# Antibody Fv substitutions against a Sigma-70 family RNA polymerase sigma factor

Target, from Mangrovibacterium: MLKEGNHDYFLWKRIKAGNGQAFQELYDRYADILFSFGMVYSRDRELVKDCIHDLIFDLYKYRKNLAENDNIRNYLFKSLKRKVLASAKKNLRLVYSENLTQETGNELRETDADENEDQQDQLSRINRLIGQLPEKQREILNLKFQLEMPYHEISGIMDISVESVRTSVYRSIKTIREQLEGKDMILFFVLMKEYSQLN

Starting Fv, numbered sequentially along each chain: VH: EVQLVQSGRGLVRPGGSLRLSCAASGFEEDDDLLSWVRQGPGMGLEWVSTILEIFESTYYVDSVKGRFTISRDNSKDTLFLHMTSLRAEDTAVYYCAKMFVGTPRRGDRDSWGQGTLVTVSS VL: DIVMTQSPSTLSASVGDRVTITCRASQSINSYLAWYQQKPGKAPKLLMYKASNLYTGVPSRFSGSGSGTEFTLTISSLQTDDFATYYCQKITTDDLTFGPGTKVEIK

In silico complex, binder last:
Amino acid sequence: MLKEGNHDYFLWKRIKAGNGQAFQELYDRYADILFSFGMVYSRDRELVKDCIHDLIFDLYKYRKNLAENDNIRNYLFKSLKRKVLASAKKNLRLVYSENLTQETGNELRETDADENEDQQDQLSRINRLIGQLPEKQREILNLKFQLEMPYHEISGIMDISVESVRTSVYRSIKTIREQLEGKDMILFFVLMKEYSQLN
Amino acid sequence: EVQLVQSGRGLVRPGGSLRLSCAASGFEEDDDLLSWVRQGPGMGLEWVSTILEIFESTYYVDSVKGRFTISRDNSKDTLFLHMTSLRAEDTAVYYCAKMFVGTPRRGDRDSWGQGTLVTVSS
Amino acid sequence: DIVMTQSPSTLSASVGDRVTITCRASQSINSYLAWYQQKPGKAPKLLMYKASNLYTGVPSRFSGSGSGTEFTLTISSLQTDDFATYYCQKITTDDLTFGPGTKVEIK
């Protein structure tokens, strides 16, 4: 019933004690979900993998400073988010610095080609509407629908109240519903389950 | 693990009313596509109704619009189909179901109730 | 409204046969189509999701293909357990319409 919570508690104690088997168990248990989580914030698969390995290494290196009874899932997700965002920002700065002498006006390939409207109009329209939501709203939607996180877990990751998470989800859905005039809401739901904003 | 358990059987006269229920053990979030599907004697499957509560949206096949209402009790994880103005052609086995969208996640299951026979007869 | 059709409506086959069932949508539904198997007196069981993906625990002799408006379910070597009725279902617009079904019978 709540055996995963108890298992994580004992796993955390063994991590703090420096048990090598515990670190392997942590990796085996969390690596896949951490990877999926990190991909919300960066499309660079290798960057996300490196951040996961750095996270595990930092847990070992600084294990004596870890709090006794913290929520291990929340700690891992928040720590990975910080690492991925920091690494992504660093990589952007390095690219900018290396290109100072050759900054070119790059036009990303625009996918706003409307010649597909007769075939996939509703799908393309809904994807555009989701992409136009404020960044924080898109993050919450990805965590809620793509990763299927409960509201209280999203609340812990983003350091906002559960009520604020619920309100953000409601407002995002309302915005899209108004733009669609209440039509195609099942298709919108399907796309929310599969949408990736930061890919 | 979620299971869908239906309750009741219905024998009702034309014009009558009936409420079907479907309980989900351990079901806590309401962001799934919960649906009713029916099958008349010797007939194929017919989608009847879907609730997507997080979107405050309900959907019905045309033949039941205005007569059937899908709803959910948030405190008990129970799905309902309230049927009024019943007709002979509403005679069917009614299934509740959790419809998958996209790729099933770990722990997700294809979930159908066992079926409830509703007979509308004079 | 998107109309779903299936062909054939009934199919007679022997164990070991390759069986193909077709589902058509009147407008594109991309790949948002599911396949179900139903035996008499039982609830339907999911076989395929998103047109071509095999649901957990379904034998590998089942396969699905297609996108847009035309979809097929194929059983590569029919077994005794496969005599049943098969339904496609669209999961796109605001109705979740089933196809009319294809009954696979023993020859």

Nothing here was measured; every structure and every effect on binding is a prediction.

## CDR-H1, CDR-L3 and CDR-H2

When H:E29D was put into the binder, predicted affinity held. H:Glu29 had formed a salt bridge with target Lys144, whereas the shorter aspartate found no steady partner. The bridge appeared dispensable, and the starting design remained the baseline.

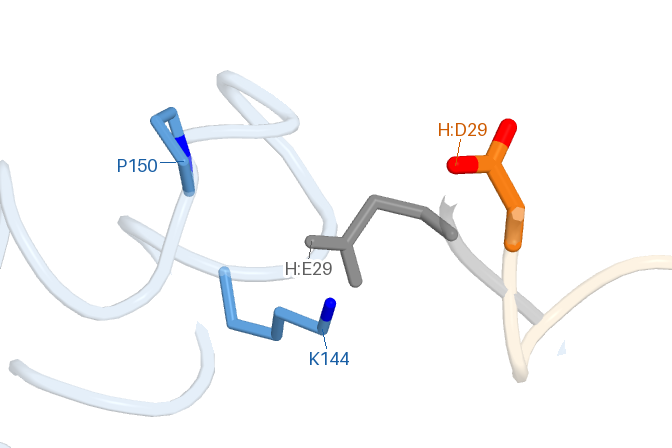
H:E29D near target Lys144 and Pro150, with the old side chain gray, the new one orange and target residues blue. Only one of the repeated predictions is pictured each time, with dashes for its possible hydrogen bonds; the discussion ignores those that don't recur across predictions.

What L:T92K/L:D94N did to modelled binding was strengthen it. L:Thr92 had only grazed target Leu187, while lysine packed against it. L:Asp94 had hydrogen-bonded to the backbone of target Asp184, Met185 and Ile186, but its negative charge sat close to Asp184. Neutral asparagine bonded to the backbone of Gly182, Met185 and Ile186 without that repulsion. Either substitution could have helped, and both entered the baseline.

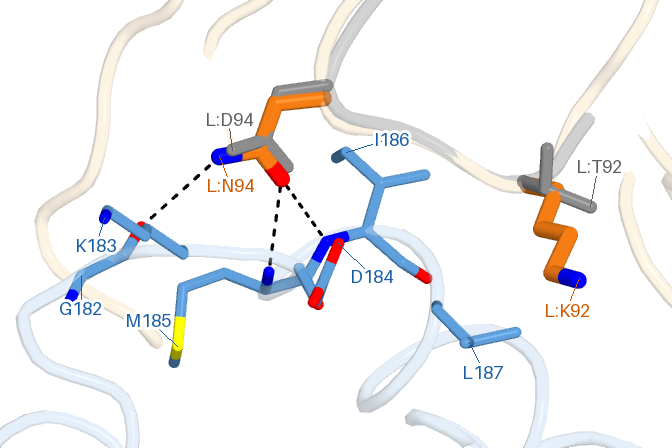
L:T92K/L:D94N beside target Gly182 through Leu187.

Model output for H:E56G showed essentially unaltered binding. H:Glu56 in CDR-H2 had rested against target Tyr170, a contact that glycine gave up, apparently at little cost. The baseline kept glutamate.

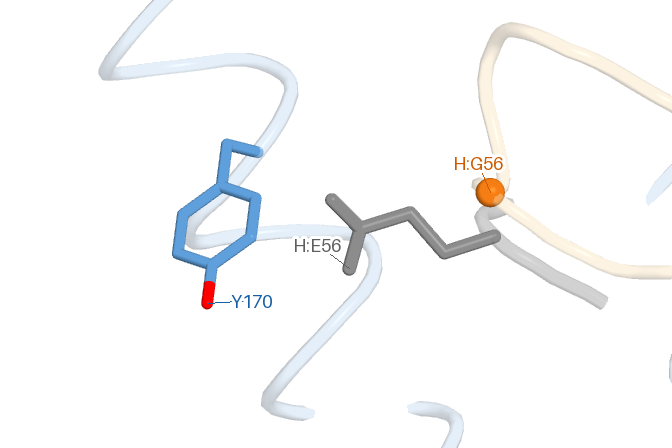
H:E56G beside target Tyr170.

## Heavy-chain loops near target Lys144 and Glu148

With H:P104R in the binder, predicted affinity rose. Neither proline nor arginine made steady target contact at this CDR-H3 position, so the effect was probably indirect. Neighboring H:Thr103 gained a hydrogen bond to target Glu148, and H:Asp108 no longer crowded that like charge, although H:Ser57 lost a bond to target Arg177. Removing proline's backbone constraint may have let the loop settle differently. This mutant became the baseline.

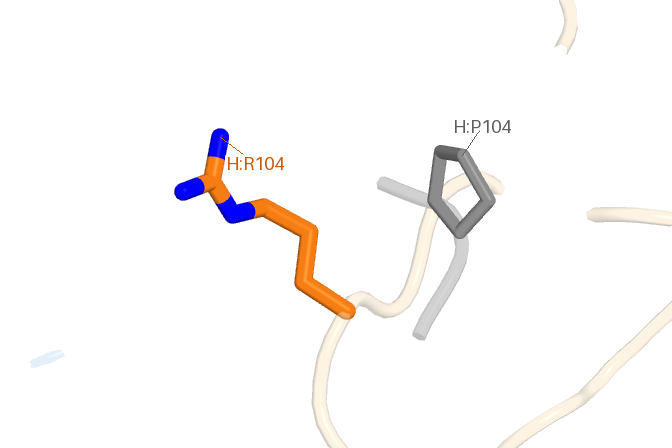
H:P104R, with the old binder laid onto the new pose and no target residue close enough to draw.

H:D31V/H:T103R left computed binding about as it was. H:Asp31 had formed a salt bridge with target Lys193; valine instead packed against target Lys144, Phe145 and Glu148. Arginine at H:103 lost the threonine's hydrogen bond to Glu148 and only brushed target Gln197. New packing may have offset the lost polar contacts. Neither substitution was retained.

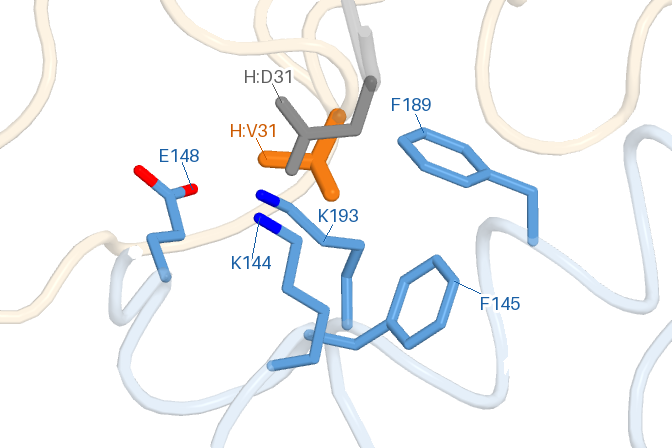
H:D31V among target Lys144, Phe145, Glu148, Phe189 and Lys193.

For H:D30L/H:T103L, the model indicated impaired binding. H:Asp30 had paired with target Lys144 and both hydrogen-bonded to and packed against target Tyr151. Leucine can form neither polar bond, and it made no steady contact here or at H:103. Since the preceding mutant had tolerated losing H:Thr103, H:Asp30 seemed the likelier source of the cost, though it was never changed alone. The baseline stood.

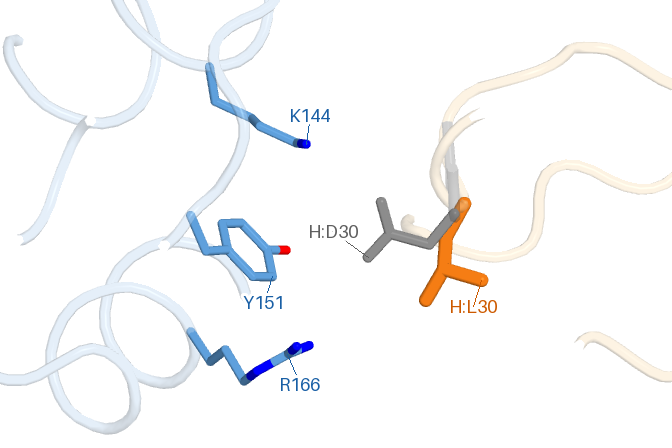
H:D30L near target Lys144, Tyr151 and Arg166.

## Around target Ile186, Leu187 and Phe189

When L:I91V/L:K92R was introduced, predicted affinity stayed level. Valine, like isoleucine, only skimmed target Ile186 and Val190. Arginine preserved L:Lys92's packing and backbone hydrogen bond with target Leu187, and added a hydrogen bond to target Gln119 and a salt bridge to Asp184. Polar contacts must repay the cost of displacing water, which may explain the lack of gain. The pair was not carried forward.

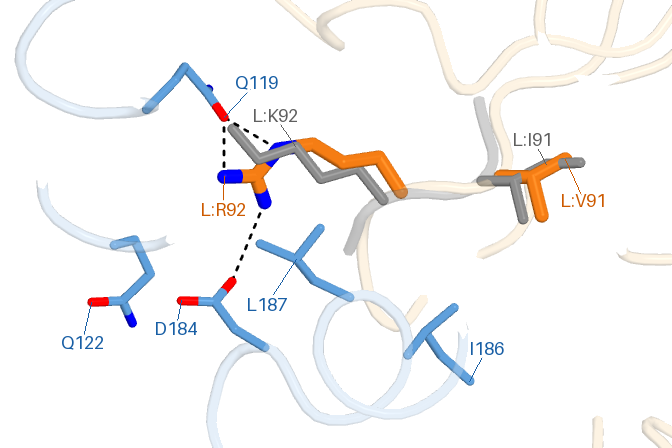
L:I91V/L:K92R near target Gln119, Gln122, Asp184, Ile186 and Leu187.

The effect of L:L96R on modelled binding was to weaken it greatly. L:Leu96 had lightly touched target Ile186, and arginine packed against it, bringing a charge to a hydrophobic side chain. Meanwhile L:Tyr32 lost its packing on target Val190, and L:Lys92 and L:Asn94 lost hydrogen bonds to the backbone of Leu187 and Gly182. A bulky, charged group probably unsettled this patch, and leucine was kept.

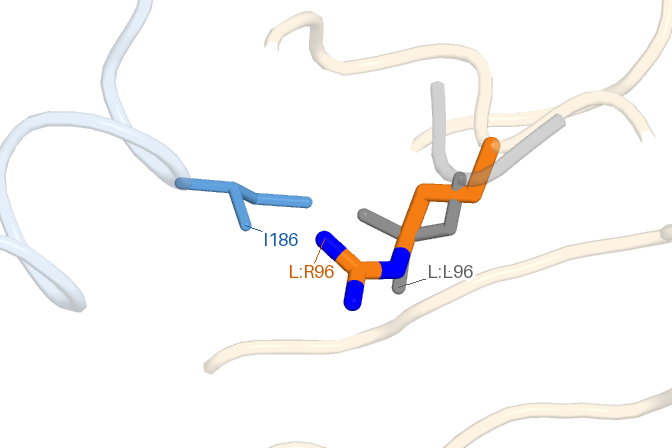
L:L96R beside target Ile186.

The prediction for H:L52V/L:N30I was little change in binding. Valine in CDR-H2 packed against target Phe189 as leucine had. In CDR-L1, L:Asn30 had grazed target Gln120 and Leu123, while isoleucine made fuller contact with Leu123. That hydrophobic match brought no net benefit in this pair, so the baseline was unchanged.

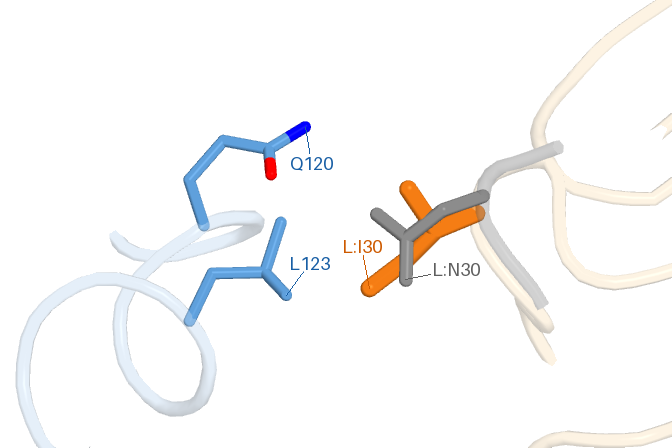
L:N30I near target Gln120 and Leu123.

## The H:Phe55 site

Putting H:F55H into the binder lowered predicted affinity. H:Phe55 had sat against target Ile173, Met185, Phe188 and Phe189, with its backbone hydrogen-bonded to target Arg177. Histidine touched the same hydrophobic residues but lost that bond, while H:Ser57 gained one to Arg177. A smaller, more polar ring likely suited these oily surroundings less well, and it was not adopted.

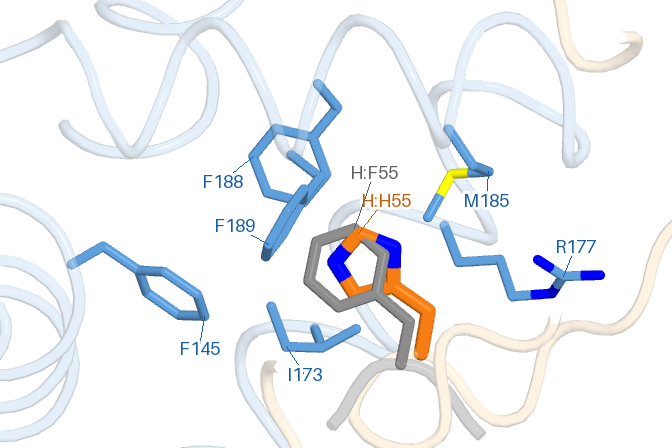
H:F55H among target Phe145, Ile173, Arg177, Met185, Phe188 and Phe189.

H:F55Y weakened computed binding sharply. Tyrosine retained the phenylalanine's packing partners and its bond to target Arg177, so the local contacts did not explain the drop. Farther away, L:Lys92 lost its backbone bond with target Leu187. As with histidine, a polar group may have been costly in a hydrophobic site. Phenylalanine stayed.

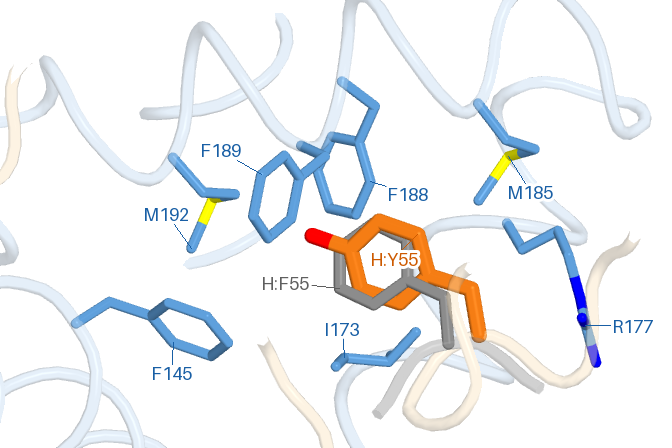
H:F55Y among target Phe145, Ile173, Arg177, Met185, Phe188, Phe189 and Met192.

Model output for H:F55W/L:Y32W showed severely impaired binding. Tryptophan at H:55 kept the same partners, yet the bond between L:Lys92 and target Leu187 disappeared again. At L:32, tryptophan still packed against target Leu187 and Val190 but traded Leu123 for Gln119 and Leu191. The larger rings may have shifted the fit, though this mutant could not separate their effects. Neither was kept.

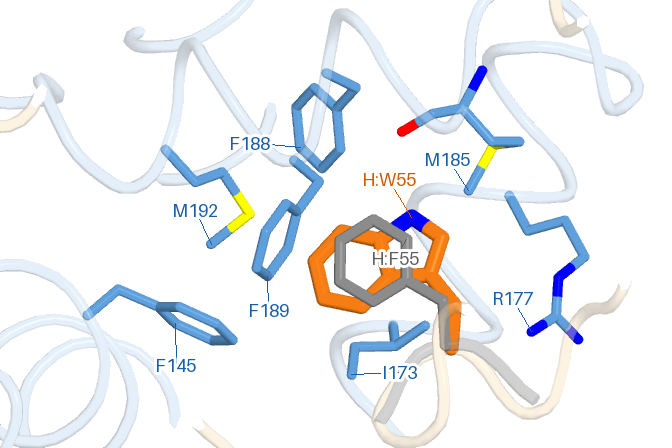
H:F55W among target Phe145, Ile173, Arg177, Met185, Phe188, Phe189 and Met192.

## CDR-H3 and the light-chain loops

When H:R105F went into the binder, predicted affinity increased. In the baseline, H:Arg105 had merely packed against target Glu148. Phenylalanine lay against target Asp32, Ile33, Ser36 and Leu147, and its backbone hydrogen-bonded to Glu148. H:Arg104 also gained a bond to Ser36. The ring probably profited from the nonpolar surface of Ile33 and Leu147, which arginine had left unused. This mutant became the baseline.

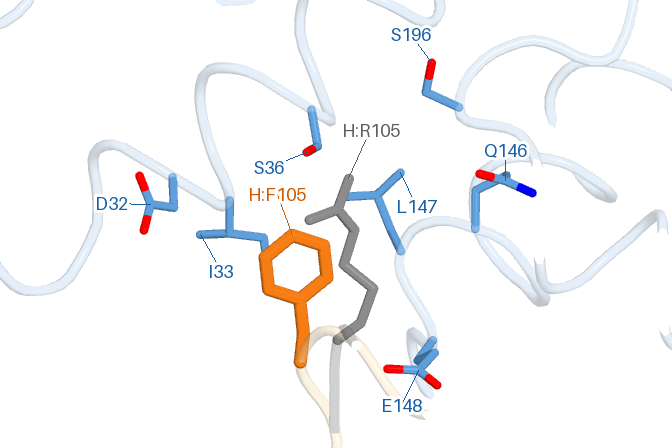
H:R105F among target Asp32, Ile33, Ser36, Gln146, Leu147, Glu148 and Ser196.

What H:R106T/L:I91G did to modelled binding was weaken it substantially. Threonine preserved H:Arg106's packing and backbone bond with target Glu148 and removed a positive charge near target Lys144 and Lys193, which looked harmless. Glycine erased L:Ile91's slight contact with target Ile186 and Val190, and L:Lys92 and L:Asn94 lost their bonds to Leu187 and Gly182. Valine had been tolerated at L:91, so a side chain there may brace CDR-L3, although the H:106 substitution could also have contributed. The baseline was retained.

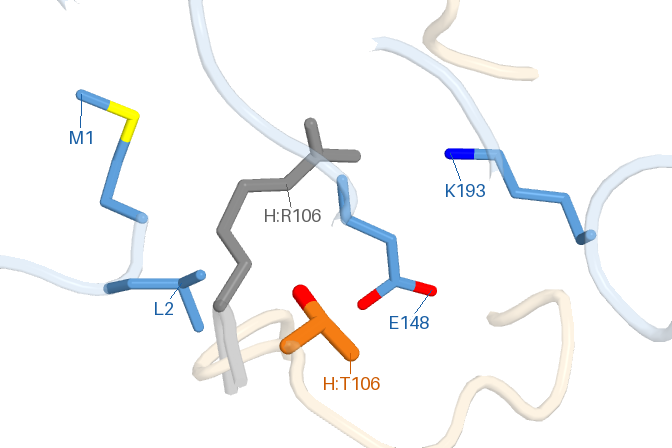
H:R106T near target Met1, Leu2, Glu148 and Lys193.

The model gave poorer binding for L:S28Q/L:L96D. At L:28, a glancing contact simply moved from target Gln119 to Asn116. Aspartate at L:96 lost the leucine's packing against target Ile186, and L:Asn94 again lost its bond to Gly182. Together with the arginine mutant, this suggested that charge of either sign suited L:96 poorly, though aspartate was not tested alone. Neither substitution was adopted.

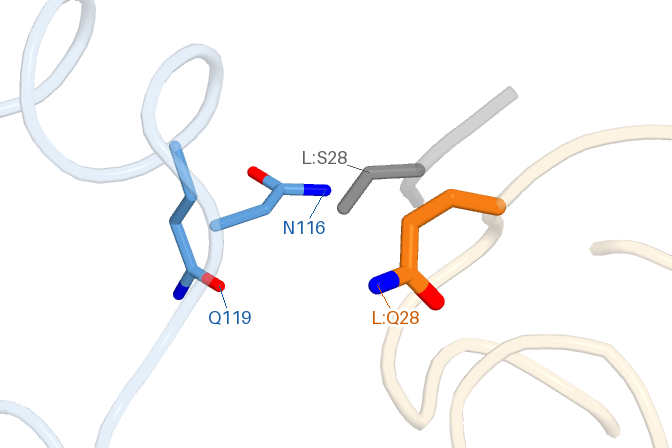
L:S28Q near target Asn116 and Gln119.

With L:Y32W alone, predicted affinity fell. In this baseline, L:Tyr32 had packed against target Leu187, Val190 and Glu194 and hydrogen-bonded to Glu194. Tryptophan kept only the Val190 contact. In both mutants carrying it, the larger ring had changed packing partners, suggesting that tyrosine's shape fitted better, perhaps helped by its hydroxyl. Tyrosine stayed.

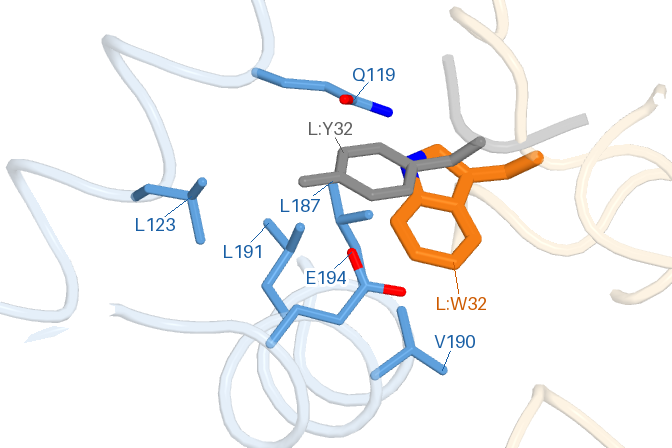
L:Y32W near target Gln119, Leu123, Leu187, Val190, Leu191 and Glu194.

## The whole interface

The best design carried H:P104R/H:R105F/L:T92K/L:D94N. It was predicted to bind far better than the start, with a confidently modelled interface.

Final Fv: VH: EVQLVQSGRGLVRPGGSLRLSCAASGFEEDDDLLSWVRQGPGMGLEWVSTILEIFESTYYVDSVKGRFTISRDNSKDTLFLHMTSLRAEDTAVYYCAKMFVGTRFRGDRDSWGQGTLVTVSS VL: DIVMTQSPSTLSASVGDRVTITCRASQSINSYLAWYQQKPGKAPKLLMYKASNLYTGVPSRFSGSGSGTEFTLTISSLQTDDFATYYCQKIKTNDLTFGPGTKVEIK

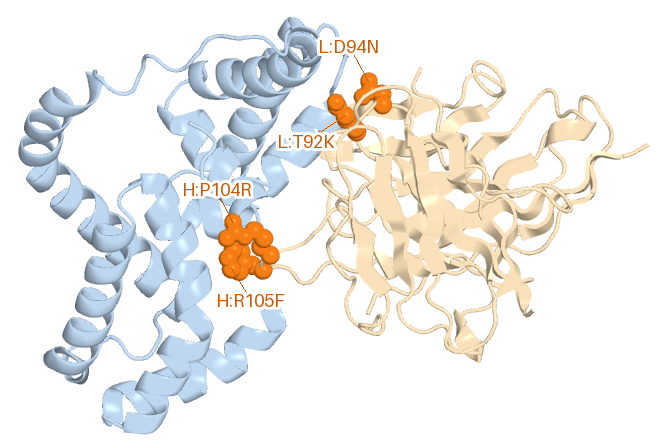
The final complex, with the target pale blue, the binder pale orange and side chains that differ from the start as orange spheres.

The predictions favored nonpolar cover for the target's hydrophobic helical surfaces: phenylalanine at H:55 against Ile173, Met185, Phe188 and Phe189, phenylalanine at H:105 against Ile33 and Leu147, and leucine at L:96 against Ile186. Tyrosine at L:32 suited target Leu187, Val190 and Glu194.

Among polar contacts, they favored neutral asparagine at L:94 along the target backbone near Asp184, together with lysine or arginine at L:92 against Leu187. Aspartate at H:30 appeared useful for target Lys144 and Tyr151, and arginine was preferred to proline at H:104.

They argued against polar or larger rings at H:55, tryptophan at L:32, charge at L:96 and, less certainly, glycine at L:91. Extra contacts alone did not ensure better predicted binding, and every large decline coincided with loss of the backbone hydrogen bond between L:92 and target Leu187.